Q: What is the target, and where does the binder sit?

A: The target is a PIN domain-containing protein from Cyanophyceae, possibly just one domain of it. The site spans helices and adjoining loops, with both hydrophobic and charged side chains. Structures and binding outcomes here are all computed, not measured.

Q: The target sequence is: MADKIFIDTAAWIALLNSRDALHDKARLIMDNLMKQKHPLITTEFVLMEVADAISSPTVRSKTIDFIDNLLSLPILLIIPASQDLWKAGWQFYKQRPDKEWGLTESVL

The starting minibinder, 72 residues long, is: MIDISNATFLFWPIEDEDEDGRYEEVRFYFELDGRTYALTAYQPADEFNSRAAFEALKARHDETDDEVELLT

Predicted starting complex, target first:
């Protein structure tokens, strides 16, 4: 019945950054997903991008703590980085050259 | 005291410099008896460890019950 909801880099950043224009919306959506225990999915590639985007020394420990907490989130499936995943992602990217992966692409 | 064995993860707003680095809003999610709860707290922003912050919130919970939201 419930499909997994993919959370991309922009969605994670919206949750982490209270000054992001979509922060409040992202938090509301996350509250509903947690309430419903809705299955979530992301990838190690996405999480590496999050860490890279927020790599300032003053926030690094908070970013590390956040990602470590994601590893313990029961409703979140984190797909390991692999050559197979890279190949699948690349094929997917080629099929959507004219579509923007927006901040809310993950059905937030 | 609330059993938080299913406490899961912390959303931590990334503060650039607003609020003069005094406090950051933290939101915890946890499960108790099949129900999902959220806790919103404000933590000093100087050094953060979400596990320590959650333990401190658990110790204070009896004093400030209005911080726990049942998401149902």
């Amino acid at each position: 019945m419930a499909d997994k909801i993919f959370i991309d880099t922009a969605a994670w950043i919206a949750l982490l950054n209270s000054r992001d224009a979509l922060h409040d919306k992202a938090r509301l959506i996350m509250d509903n997903l947690m309430k419903q225990k809705h299955p979530l999915i992301t990838t190690e590639f996405v999480l590496m991008e999050v860490a890279d985007a927020i790599s300032s020394p003053t926030v690094r420990s908070k970013t590390i703590d956040f990602i470590d907490n994601l590893l313990s989130l029961p409703i979140l499936l984190i797909i390991p980085a692999s050559q197979d995943l890279w190949k699948a992602g690349w094929q997917f990217y080629k099929q959507r050259p004219d579509k923007e992966w927006g901040l809310t692409e993950s059905v937030l | 005291m609330i059993d938080i064995s299913n406490a899961t993860f912390l959303f931590w707003p990334i503060e650039d410099e607003d609020e003069d680095g005094r406090y950051e809003e933290v939101r915890f999610y946890f499960e108790l008896d099949g129900r999902t709860y959220a806790l919103t707290a404000y933590q000093p922003a100087d050094e953060f460890n979400s596990r320590a912050a959650f333990e401190a919130l658990k110790a204070r919970h009896d004093e400030t019950d209005d911080e726990v939201e049942l998401l149902t």

The first round is Phe11Tyr/Asn49Gln. Binder Phe11, on the first strand, rests against target Leu15, Met30 and Phe66, while loop residue Asn49 grazes target Asp65. Is binding impaired?

A: No, it's predicted to be preserved, and the start remains the running best. Tyr11 hydrogen-bonds to the backbone of target Leu15 but leaves target Met30 and Phe66, so the polar gain may offset lost packing.

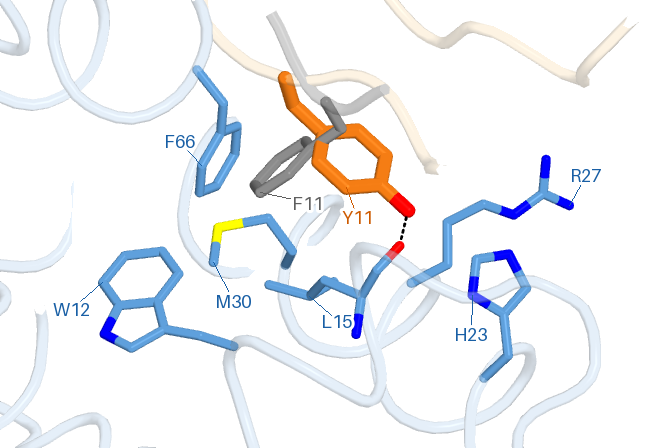
Phe11Tyr, old side chain gray and new orange, with target residues including Leu15, Met30 and Phe66 in blue. The close-ups each come from a single predicted structure, whose polar contacts are dashed; only those that persist from model to model count as bonds in the text.

Q: Does Phe11Met, replacing that same ring, make this a weaker binder?

A: No, predicted binding is about unchanged, and the change is dropped. Methionine keeps the contacts with target Met30 and Phe66, suggesting that a flexible hydrophobic chain can stand in for the ring.

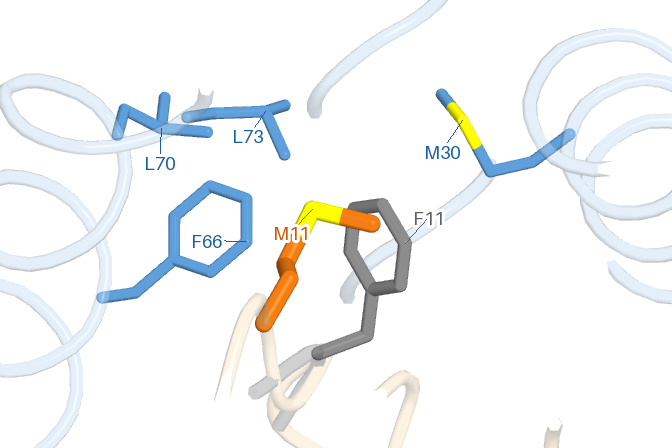
Phe11Met, with the old binder overlaid on the new pose, beside target Met30, Phe66, Leu70 and Leu73.

Q: Binder loop residue Phe48 leans on target Lys62. What is the expected outcome of Phe48Met?

A: Probably unchanged binding, so it isn't kept. Met48 only skims target Ser61 and Asp65. The pose shifts, bringing binder Phe11 against target Leu70 and Leu73, which may compensate.

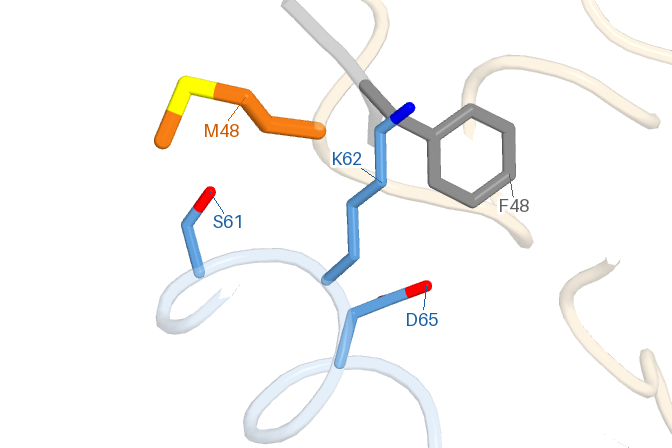
Phe48Met with target Ser61, Lys62 and Asp65.

Q: Binder Phe9 touches target Asn69. On the second strand, Glu25 forms a salt bridge with target Arg27, and Tyr29 lies against target Met30 and Met34 while hydrogen-bonding to target Asp31. Does Phe9Trp/Glu25Asp/Tyr29Met leave binding unchanged?

A: No, predicted binding goes down, and the set is discarded. No reliable pose emerges. Losing tyrosine's ring and hydroxyl is a plausible cause, but the three changes aren't separated.

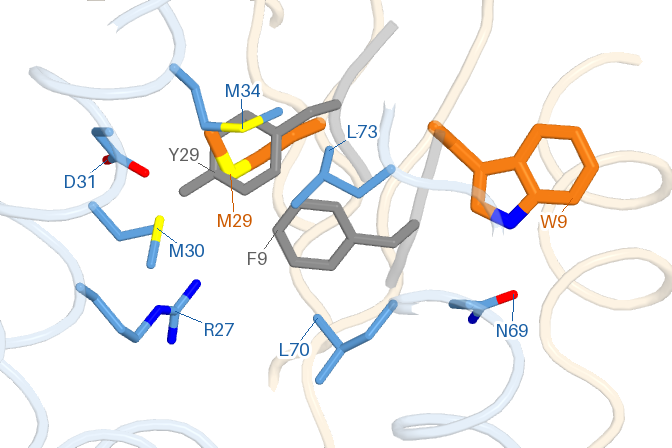
Tyr29Met and Phe9Trp with target residues including Met30, Asp31, Met34 and Asn69.

Q: Phe9Trp/Glu25Gln revisits those partners of target Asn69 and Arg27. Is binding impaired?

A: No, it's preserved in the model, and the running best stands. Trp9 finds no stable contact and Gln25 only brushes target Arg27, so neither original interaction seems essential. That points to Tyr29Met, or perhaps Glu25Asp, for the previous loss.

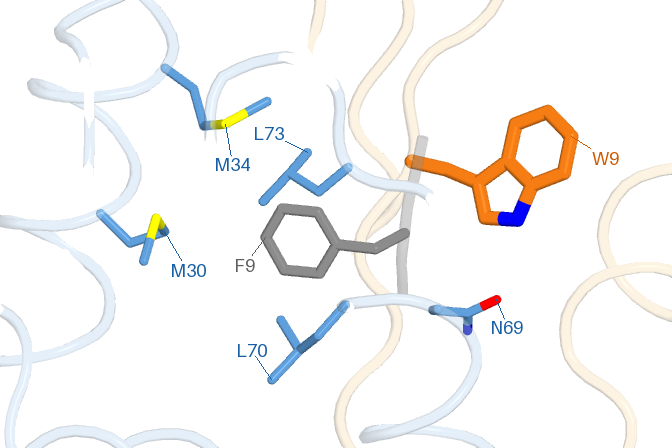
Phe9Trp with target residues including Asn69, Leu70 and Leu73.

Q: Binder loop residue Ala45 grazes target Lys62, while its neighbor Asp46 and helix residue Ala52 have no lasting target contact. Does Ala45Val/Asp46Glu/Ala52Lys make a weaker binder?

A: No, a stronger one by prediction, and it becomes the running best. None of the new side chains engages the target steadily, and binder Ile14 even loses its backbone hydrogen bond to target Leu16. The contacts don't explain this gain.

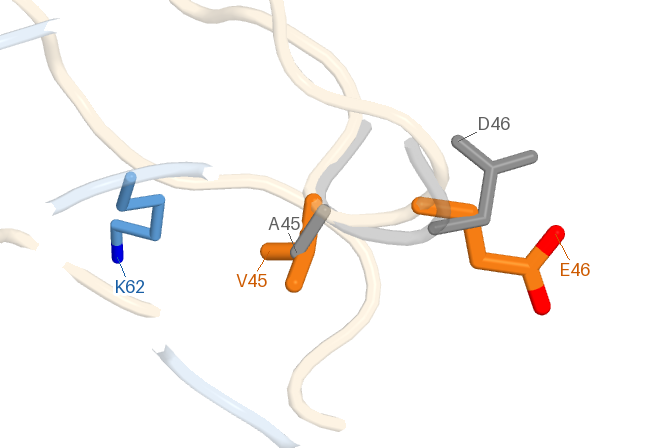
Ala45Val and Asp46Glu with target Lys62.

Q: Binder Ile14, on the first strand, now sits against target Arg27, and loop residue Leu71 against target Lys35. What is the expected outcome of Ile14Glu/Leu71Trp?

A: Probably greatly diminished binding, so both are rejected. The complex has no dependable pose. Putting charge at a packing position or adding tryptophan's bulk could each be responsible.

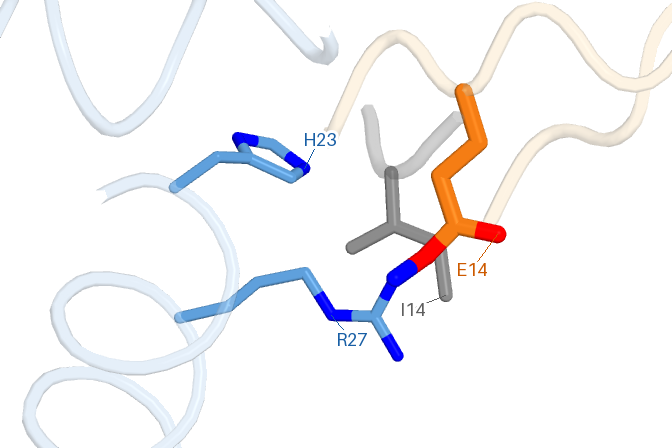
Ile14Glu with target His23 and Arg27.

Q: Does Ile14Val, at that same contact with target Arg27, leave binding unchanged?

A: Yes, essentially unchanged as modelled, and isoleucine stays. Valine still meets target Arg27, probably because it is similarly branched, hydrophobic and suited to a strand.

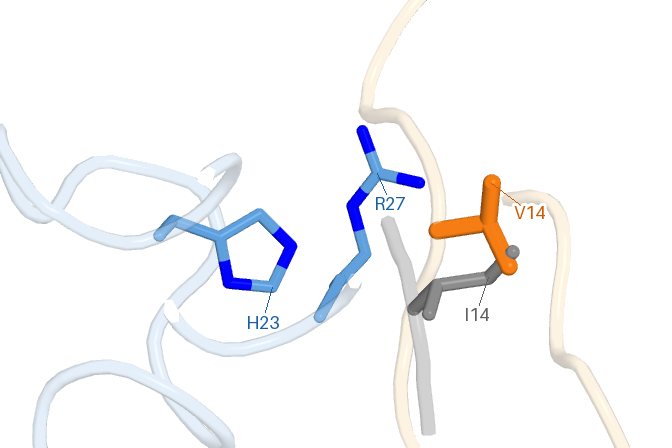
Ile14Val with target His23 and Arg27.

Q: Binder Asn49 lightly touches target Asp65, and helix residue Arg51 hydrogen-bonds to target Ser72. Is binding impaired by Asn49Lys/Arg51Leu?

A: Yes, it's predicted to be severely impaired, and the pair is dropped. The binder's placement becomes uncertain. Leucine's side chain cannot replace arginine's hydrogen bond, though the new lysine may also contribute.

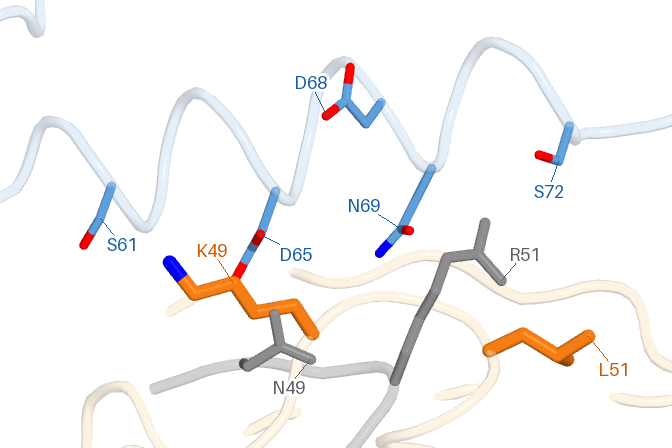
Asn49Lys/Arg51Leu with target residues including Asp65, Asn69 and Ser72.

Q: On the binder's second strand, Glu24 and Glu31 form salt bridges with target Lys62 and Lys37, respectively. Does Glu24Met/Glu31Asp make a weaker binder?

A: Yes, weaker by prediction, so it is set aside. There is no trustworthy pose to inspect. The shorter aspartate may struggle to reach target Lys37 just as the other bridge is removed.

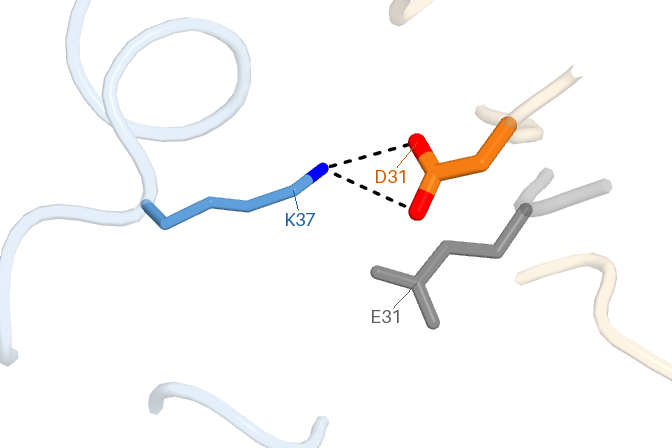
Glu31Asp with target Lys37.

Q: What is the expected outcome of Glu31Arg alone, at that bridge to target Lys37?

A: Probably diminished binding, and glutamate stays. Arginine still touches target Lys37 but puts two positive charges together, likely turning attraction into repulsion.

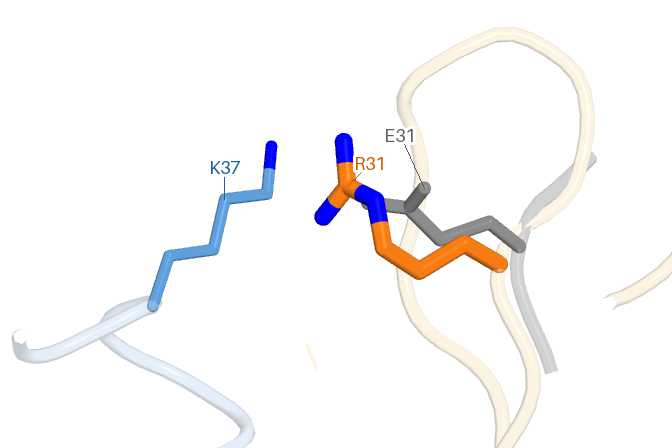
Glu31Arg with target Lys37.

Q: Binder Pro13, in the first strand, hardly reaches target Leu15, Leu16 and His23. Does Pro13Phe leave binding unchanged?

A: No, predicted binding goes up, giving a new running best. Phe13 settles against target Leu15, Arg27 and Met30, and binder Phe11 gains contact with target Met30 and Met34. A larger hydrophobic side chain probably fills space that proline left open, and removing proline may also suit the strand.

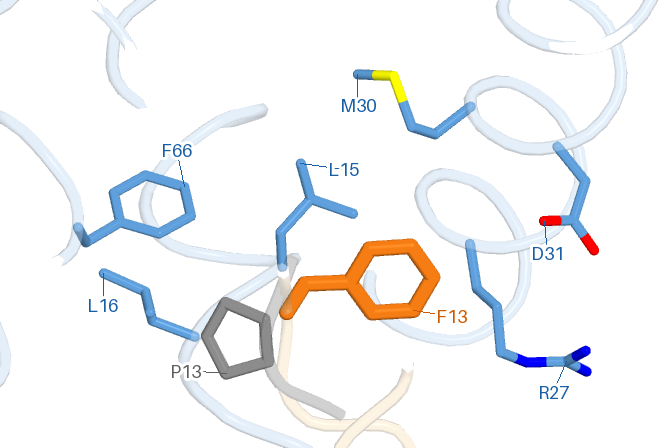
Pro13Phe with target residues including Leu15, Arg27 and Met30.

Q: Binder Phe48 still leans on target Lys62, with Asn49 at the edge of target Asp65. Is binding impaired by Phe48Leu/Asn49His?

A: Yes, heavily impaired in the prediction, and neither is kept. Both new residues only graze those partners. Lost ring packing may matter, but methionine was tolerated at 48 in the starting design, so the histidine or the altered surroundings could be responsible.

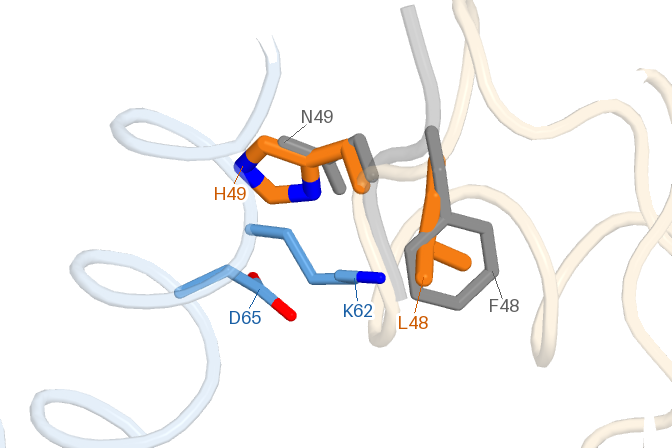
Phe48Leu/Asn49His with target Lys62 and Asp65.

Q: Binder Trp12, on the first strand, contacts target Leu16, Lys62 and Phe66 and hydrogen-bonds to target Asp65. Binder Glu24 pairs with target Lys62. Does Trp12Leu/Glu24Trp make a weaker binder?

A: Yes, a much weaker one as computed, so it is rejected. Leu12 scarcely reaches target Phe66 and Asn69, while Trp24 lies on target Lys62 without a salt bridge. Losing the broad, hydrogen-bonding ring at 12 is a likely cause, though it isn't tested alone.

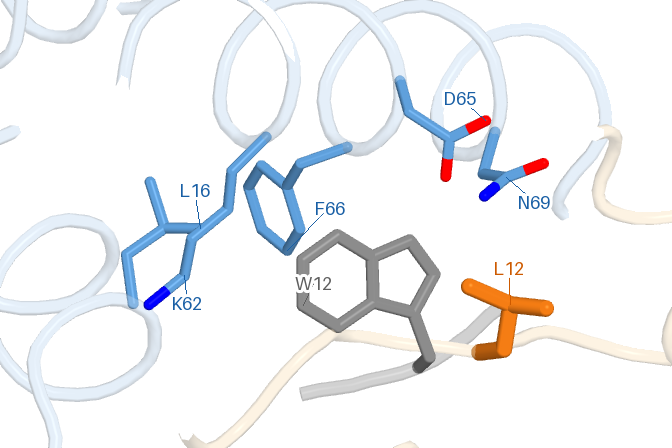
Trp12Leu with target residues including Leu16, Lys62, Asp65 and Phe66.

Q: Binder Phe11 now touches target Met30, Met34, Leu70 and Leu73, and binder Phe13 touches target Leu15, Arg27 and Met30. What is the expected outcome of Phe11Met/Phe13Ile?

A: Probably improved binding, and both join the running best. Met11 nestles among target Met34, Phe66, Leu70 and Leu73, while Ile13 retains target Leu15 and Arg27. Flexible methionine and strand-favoring isoleucine may fit together better than two rings. Phe11Met was neutral earlier, so the gain could depend on Ile13 or the intervening changes.

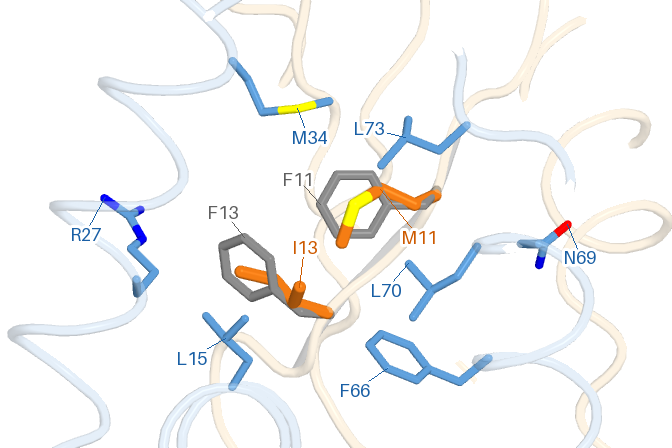
Phe11Met/Phe13Ile with target residues including Leu15, Arg27, Met34 and Phe66.

Q: Binder Glu24 still pairs with target Lys62, and the terminal Thr72 rests on target Lys35. Does Glu24Met/Thr72Ser leave binding unchanged?

A: No, predicted binding goes up, and both are carried forward. Met24 only brushes target Lys62, Ser72 stays against target Lys35, and binder Glu17 gains a hydrogen bond to the backbone of target Ser18. The contacts at the changed positions don't explain the gain. The bridge at 24 does appear dispensable, which casts suspicion on Glu31Asp in the earlier pairing.

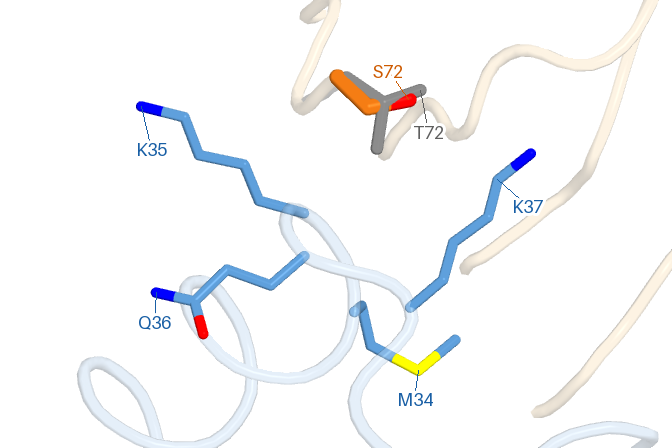
Thr72Ser with target Met34, Lys35, Gln36 and Lys37.

Q: Which design is best overall?

A: The one carrying Phe11Met/Pro13Ile/Glu24Met/Ala45Val/Asp46Glu/Ala52Lys/Thr72Ser. It is predicted to bind far better than the start, with a confidently modelled interface. Its sequence is: MIDISNATFLMWIIEDEDEDGRYMEVRFYFELDGRTYALTAYQPVEEFNSRKAFEALKARHDETDDEVELLS

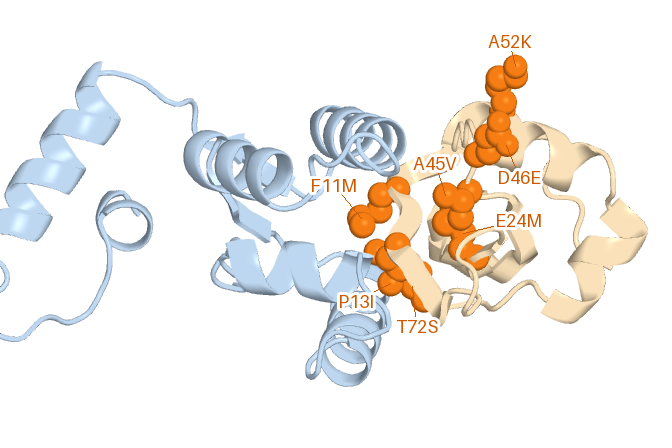
The final complex, target pale blue and binder pale orange, with side chains that differ from the start as orange spheres.

Q: What does this target want from a binder?

A: The predictions favor a hydrophobic first strand lying across target Leu15, Leu16, Met34, Phe66, Leu70 and Leu73. On the binder, that means leucine at 10, tryptophan at 12, methionine at 11 paired with isoleucine at 13, and isoleucine or valine at 14.

Around that core, they favor keeping polar partners: binder Tyr29 and Arg27 for target Asp31, binder Glu31 for target Lys37, and binder Ser50 and Arg51 for target Asn69. They disfavor proline at binder position 13 and positive charge at 31. Less certainly, since these came with other changes, they disfavor shrinking Trp12, putting charge at 14, and replacing Tyr29 or Arg51 with a purely hydrophobic side chain.